A nanobody against a Sel1 repeat protein

Our target is a Sel1 repeat protein from Kingella negevensis, possibly a single domain of it: MKMRAILLAGLMVSSTFTYADKQFTEAEVHEYRQMMQEVGEDWRADNSKAAFAKVKILAKKGFPEAQYILGTLYHDGEGTEANKAQATIWYRKAINQSTNPQIATLAREALTDLEQNRQ

Our starting binder is a nanobody: QVQLVESGGGLVQAGGSLRLSCAASGFTIKFSPVHWYRQAPGKEREWVAAINYRGSSTHYADSVKGRFTISRDNAKNTVYLQMNSLKPEDTAVYYCNVEVFWMPGEPENYWGQGTQVTVSA

Predicted starting complex, target first:
Amino acid sequence: MKMRAILLAGLMVSSTFTYADKQFTEAEVHEYRQMMQEVGEDWRADNSKAAFAKVKILAKKGFPEAQYILGTLYHDGEGTEANKAQATIWYRKAINQSTNPQIATLAREALTDLEQNRQ
Amino acid sequence: QVQLVESGGGLVQAGGSLRLSCAASGFTIKFSPVHWYRQAPGKEREWVAAINYRGSSTHYADSVKGRFTISRDNAKNTVYLQMNSLKPEDTAVYYCNVEVFWMPGEPENYWGQGTQVTVSA
């Protein structure tokens, strides 16, 4: 099954919504990429708490990719205590972002999995 | 340096088994779905299997259902394809594919160089 075939791109309706969308400057995107490289290094070095802290910073800035990842960290208890309520909150934030429909699809699948108490 | 490396291919008699590995370096696959594809000589690349980020959902092409099992070990940054009851028509180069969605900008598709699987009658 192709993951892109699950996308509900026709439901984005992003041209009419303004409340959840944030545009980032090239400088902000560059900083995001640098910090996410550091997160990858943290994961490889088993520094889960440092990775969690960095992802949380980026998620609070509104990056849907970081909101999805933060949801997975709370879901799985990676670098933080597992927390279903927090995972749900951050997955829903990522789902509601119109700027990255592929992330919204991933977050929706992960939220469904969380609600079914899958491991 | 971002890299996917497939391994575990080889020559096997029909009815045999192989386990393929796809190891990522330079980036984490922990947050992405991962796919296996295959391409036989003179044919188009064919989707084989998919697994979600935590391994709780898997999907298979009809031609391999019941014989192949996709799995992942996020701690090792690796995805596996266990191939049982192999048939000559499974002969192909096998590729893993990861779409990186968690970085802002254009989605990036990463492909490995592939590993050859040859199934003799």

We number both chains sequentially, without an antibody scheme. Every structure and every change in binding here is computed, not measured.

The site is mostly helical. The binder's CDR1 sets F31 against the target's W43, I69 and L73. CDR2 brings Y53 and R54 to a polar patch around the target's H75, D76 and D113. CDR3, through residues 101 to 104, reaches from the target's Y32 and M36 across to I103. This design is our first lead, and each mutant is built on the current lead and compared with it.

1. Swap in G26A and the binder is predicted to bind much like the current lead. This CDR1 glycine has no steady contact, and alanine only grazes the target's R44. The pose shifts, but we have no gain to keep.

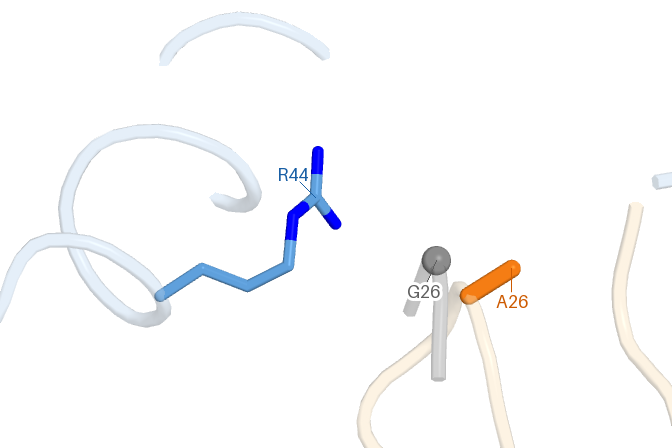
G26A beside the target's R44, with the old side chain gray, the new one orange and target residues blue. The close-ups each come from a single predicted structure, whose polar contacts are dashed; the text goes by what most predictions agree on, which may be fewer bonds.

2. Computationally, the binder carrying F31L binds less favorably than the current lead. Phenylalanine rests on the target's W43, I69 and L73, and its backbone hydrogen-bonds to Y68. With leucine, no reliable pose emerges, so we can only suspect that this hydrophobic patch needs a larger side chain.

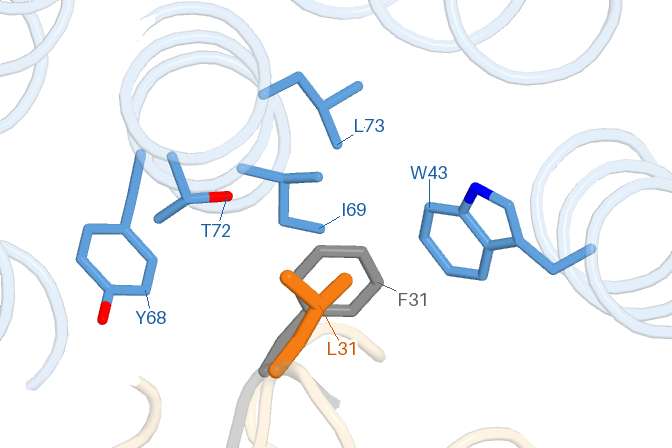
F31L with the target's W43, Y68, I69, T72 and L73.

3. The binder is altered by H35K and H59G, and its predicted grip stays about as it was. Neither position, in CDR1 and CDR2 respectively, holds a steady contact before or after. The pose moves, and the binder's W102 takes over from its M103 against the target's M36. We keep neither mutation.

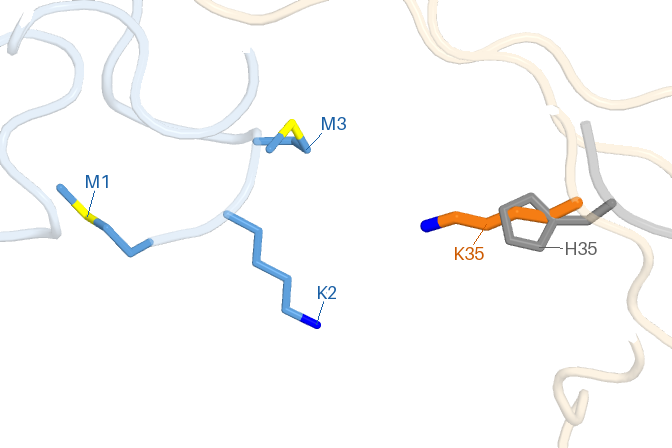
H35K with the target's M1, K2 and M3.

4. Our prediction for F101I is that it makes the binder bind about the same. This CDR3 phenylalanine lies against the target's Q102, I103 and L106. Isoleucine keeps the latter two and trades Q102 for Y68, suggesting that an aromatic ring is dispensable here. The current lead stands.

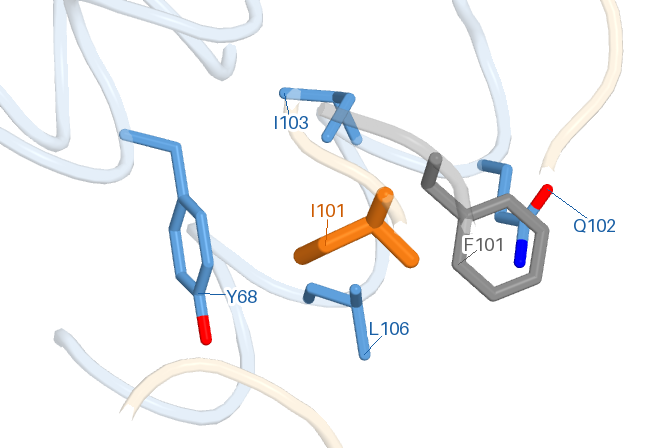
F101I with the target's Y68, Q102, I103 and L106.

5. If R54F is introduced, the computed verdict is impaired binding. Arginine forms salt bridges with the target's D76 and D113 and a hydrogen bond to the backbone of R118. Phenylalanine lies against H75, A110 and D113 but can make none of those bonds, and the pose shifts. This acidic patch probably favors a positive charge.

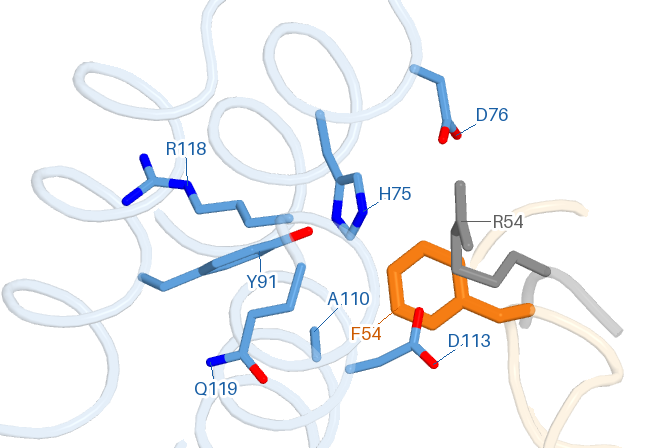
R54F with the target's H75, D76, D113, R118 and their neighbors.

6. Swap in Y53F and we end up with a weaker predicted binder. Tyrosine sits on the target's T72 and hydrogen-bonds to H75, D76 and Y91. Phenylalanine still meets T72, but all three bonds go. Since only the hydroxyl is removed, those bonds are the likely reason.

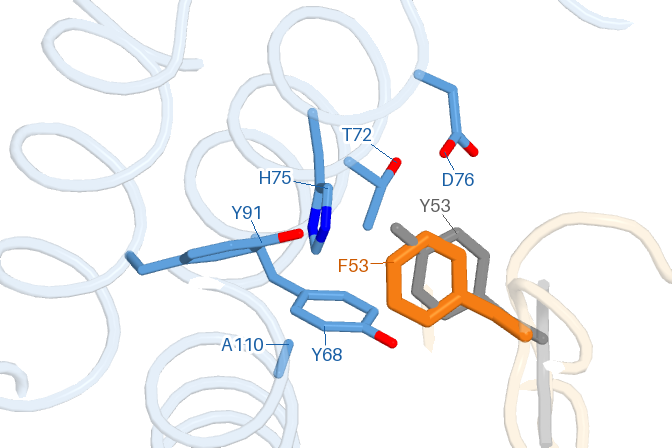
Y53F with the target's T72, H75, D76, Y91 and their neighbors.

7. Computationally, the binder carrying F31W and N109S binds more favorably, and it becomes the current lead. Tryptophan keeps the target's W43, I69 and L73, adds V39 and T72, and hydrogen-bonds to T72, although the binder's Y53 loses its bonds to H75 and Y91. Binder position 109, in CDR3, has no steady contact either way. The larger ring is a plausible explanation, but the two mutations arrive together, so we cannot assign the credit.

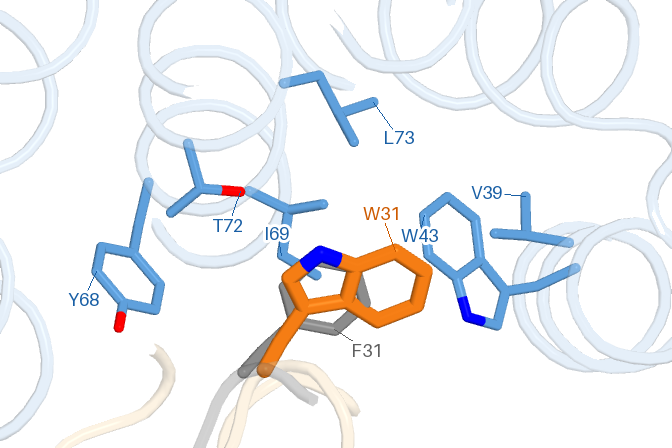
F31W with the target's V39, W43, Y68, I69, T72 and L73.

8. The binder is altered by R54Y, and its modelled grip loosens. Tyrosine hydrogen-bonds to the target's H75, D76 and Y91 and lies against A110 and D113, yet arginine's salt bridge to D76 is gone. As with phenylalanine, the added contacts seem unable to replace the charge. We keep arginine.

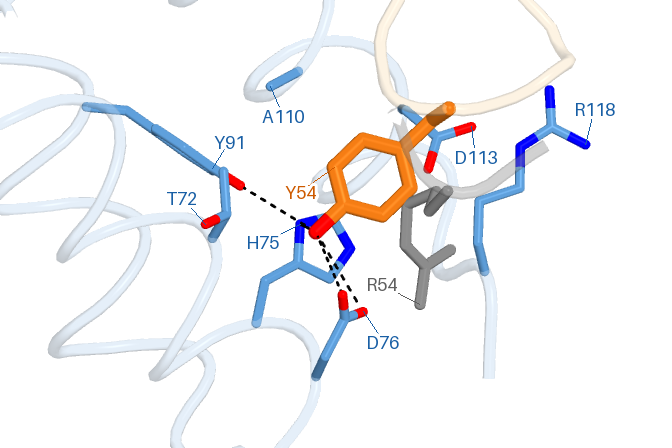
R54Y with the target's H75, D76, Y91, D113 and their neighbors.

9. Our prediction for W31F with N52L is that they make the binder bind worse. Phenylalanine gives up the target's T72 and L73, including the hydrogen bond, while picking up M36. In CDR2, asparagine only brushes the target's E109, and leucine has no steady partner. The pose shifts, and the binder's Y53 and S56 lose their bonds to D76 and D113. Either mutation could be responsible.

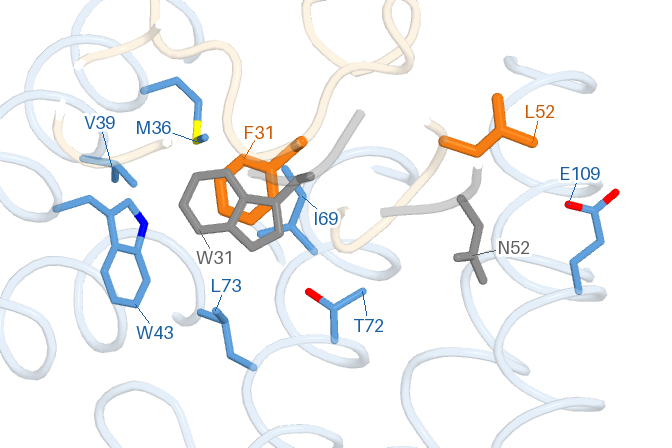
W31F and N52L with the target's W43, I69, T72, L73, E109 and their neighbors.

10. If M103A and E106A are introduced, the computed verdict is little change. In CDR3, methionine lies against the target's R33 and M36, and glutamate forms a salt bridge with R33. The alanines leave only glancing contacts, while the binder's Y53 regains its bond to H75. The pair appears dispensable, but the current lead stands.

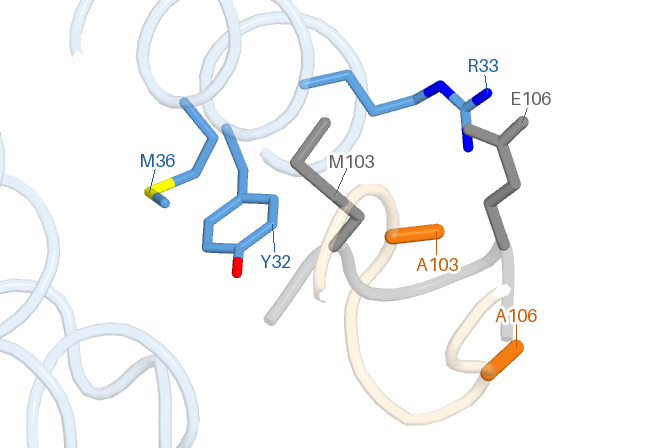
M103A and E106A with the target's Y32, R33 and M36.

11. Swap in S57G and the binder is expected to bind just about like the current lead. Neither serine nor glycine at this CDR2 position holds a steady contact, which fits the result. Serine stays.

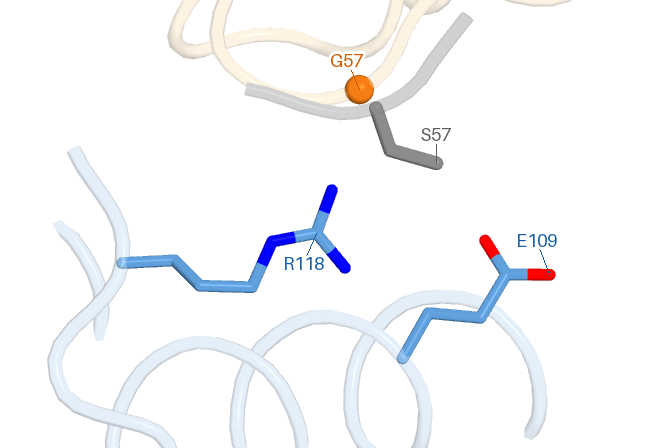
S57G with the target's E109 and R118.

12. Computationally, the binder carrying F101V binds more favorably, and it becomes the current lead. Phenylalanine rests on the target's I103 and L106. Valine meets Q102 and I103, and its backbone hydrogen-bonds to the target's N100. Perhaps the smaller side chain lets the loop settle closer. Isoleucine, one carbon larger, gave neither that bond nor a gain, though on an earlier lead.

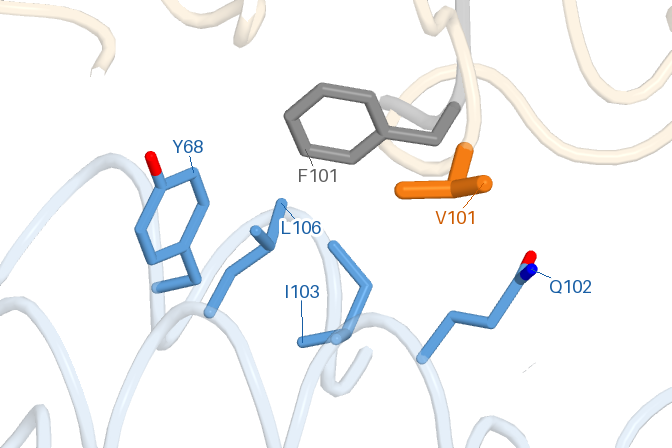
F101V with the target's Y68, Q102, I103 and L106.

13. The binder is altered by Y53N and S56W, and its predicted grip loosens sharply. Asparagine hydrogen-bonds to the target's Y68, abandoning tyrosine's hold on T72 and D76. Tryptophan lies against E109 and D113 but forfeits serine's hydrogen bond to D113, and the pose shifts. Losing bonds to both aspartates may explain the drop, though we cannot divide the blame.

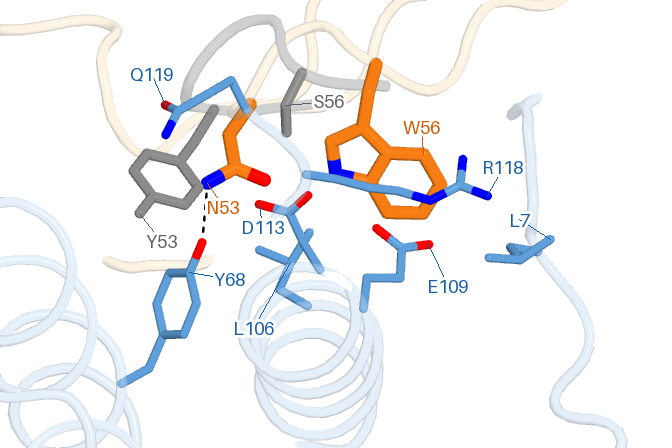
Y53N and S56W with the target's Y68, E109, D113 and their neighbors.

14. Our prediction for S57T with W102Q is that the binder binds much as before. Threonine adds a hydrogen bond to the target's D113 where serine had none. Glutamine keeps tryptophan's backbone bond to the target's Y32 and its contact with M36, but loses I69, and the binder's V101 loses its bond to N100. Gains and losses may offset each other, and we carry neither mutation forward.

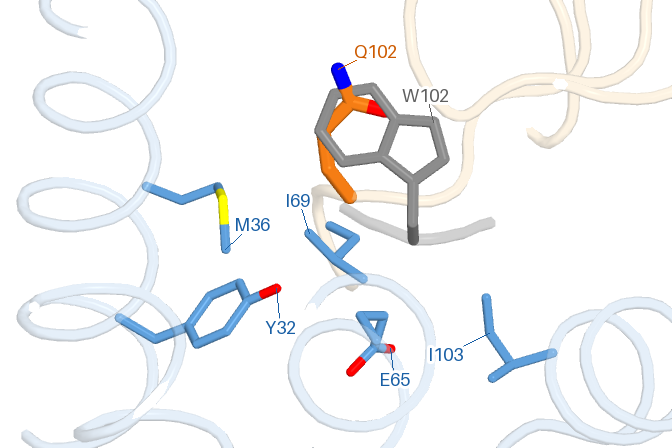
W102Q with the target's Y32, M36, E65, I69 and I103.

15. If E108R is introduced, the computed verdict is impaired binding. Both side chains at this CDR3 position only skim the target's Q102. Elsewhere, the binder's W31, M103 and P104 lose contact with the target's M36, Y32 and V29, respectively. The effect may therefore be indirect, and we keep glutamate.

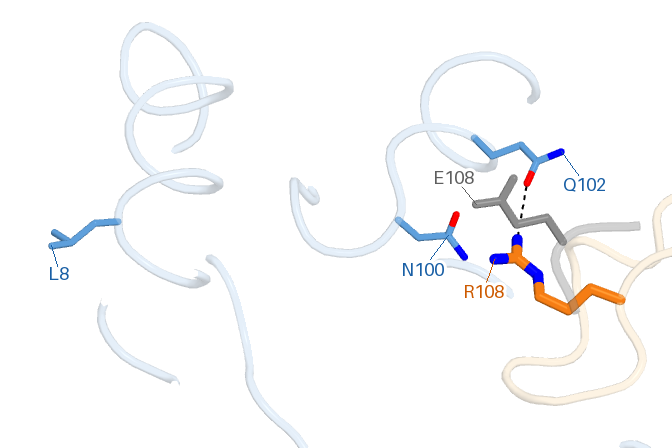
E108R with the target's L8, N100 and Q102.

16. Swap in E108I and we end up with a far weaker predicted binder. Isoleucine has no steady contact, and the binder's W31 again leaves the target's M36. The contacts do not account for so large a drop. Both replacements remove a negative charge, so glutamate might help through electrostatics or the shape of the loop.

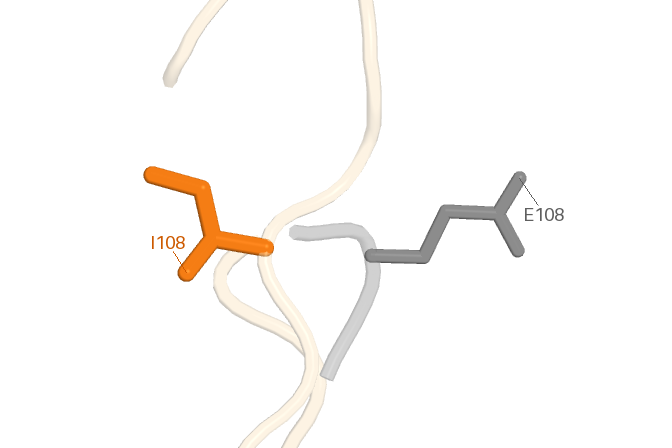
E108I, with the old binder laid onto the new pose and no target residue close enough to draw.

17. Computationally, the binder carrying W31L binds far less favorably than the current lead. Tryptophan covers the target's M36, I69, T72 and L73, with a hydrogen bond to T72 and a backbone bond to Y68. Leucine reaches only W43 and I69 and makes neither bond. As in mutant 2, it seems too small for this patch.

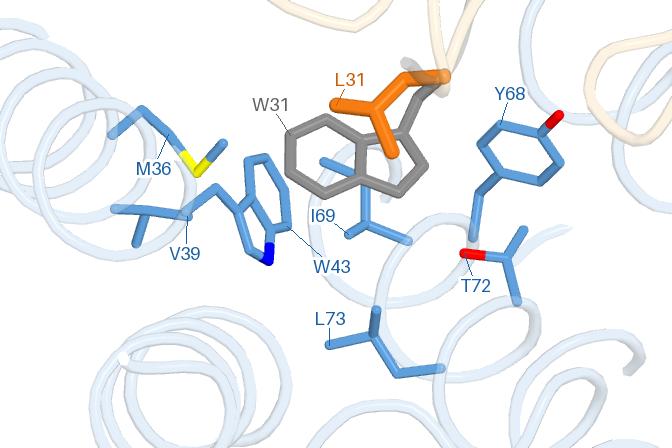
W31L with the target's M36, W43, Y68, I69, T72, L73 and V39.

The best design is therefore mutant 12, which carries F31W, F101V and N109S. It is predicted to bind far better than the start, with moderate confidence in the modelled interface.

Here is its sequence: QVQLVESGGGLVQAGGSLRLSCAASGFTIKWSPVHWYRQAPGKEREWVAAINYRGSSTHYADSVKGRFTISRDNAKNTVYLQMNSLKPEDTAVYYCNVEVVWMPGEPESYWGQGTQVTVSA

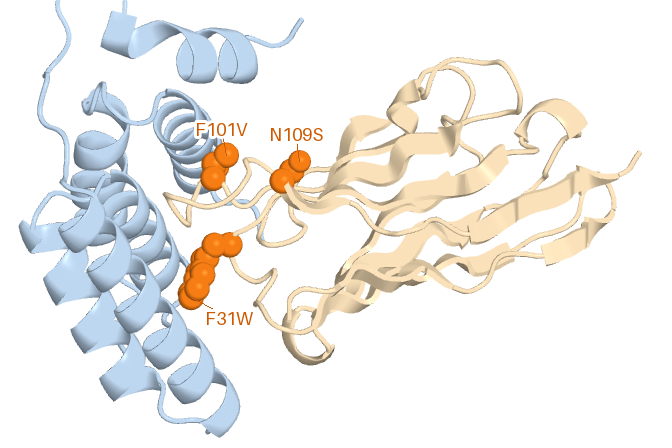
The final complex, with the target pale blue, the binder pale orange and the side chains that differ from the start as orange spheres.

So what does this target want? The predictions favor a large aromatic at binder position 31, with tryptophan covering the target's I69 and L73 and bonding to T72. At the target's acidic patch, they favor the binder's Y53 with its hydroxyl and R54 with its charge, supported by S56 bonding to D113. In CDR3, they favor a compact valine at 101 against the target's I103. The binder's 102 and 104 make backbone bonds to the target's Y32 and R33, while the side chains at 102, 103 and 106 look more negotiable, although they were changed only in paired mutations.

The predictions argue against leucine at binder position 31, removing the hydroxyl at 53, uncharged aromatics at 54, and combining asparagine at 53 with tryptophan at 56. They also favor keeping the binder's E108, even though it scarcely meets the target.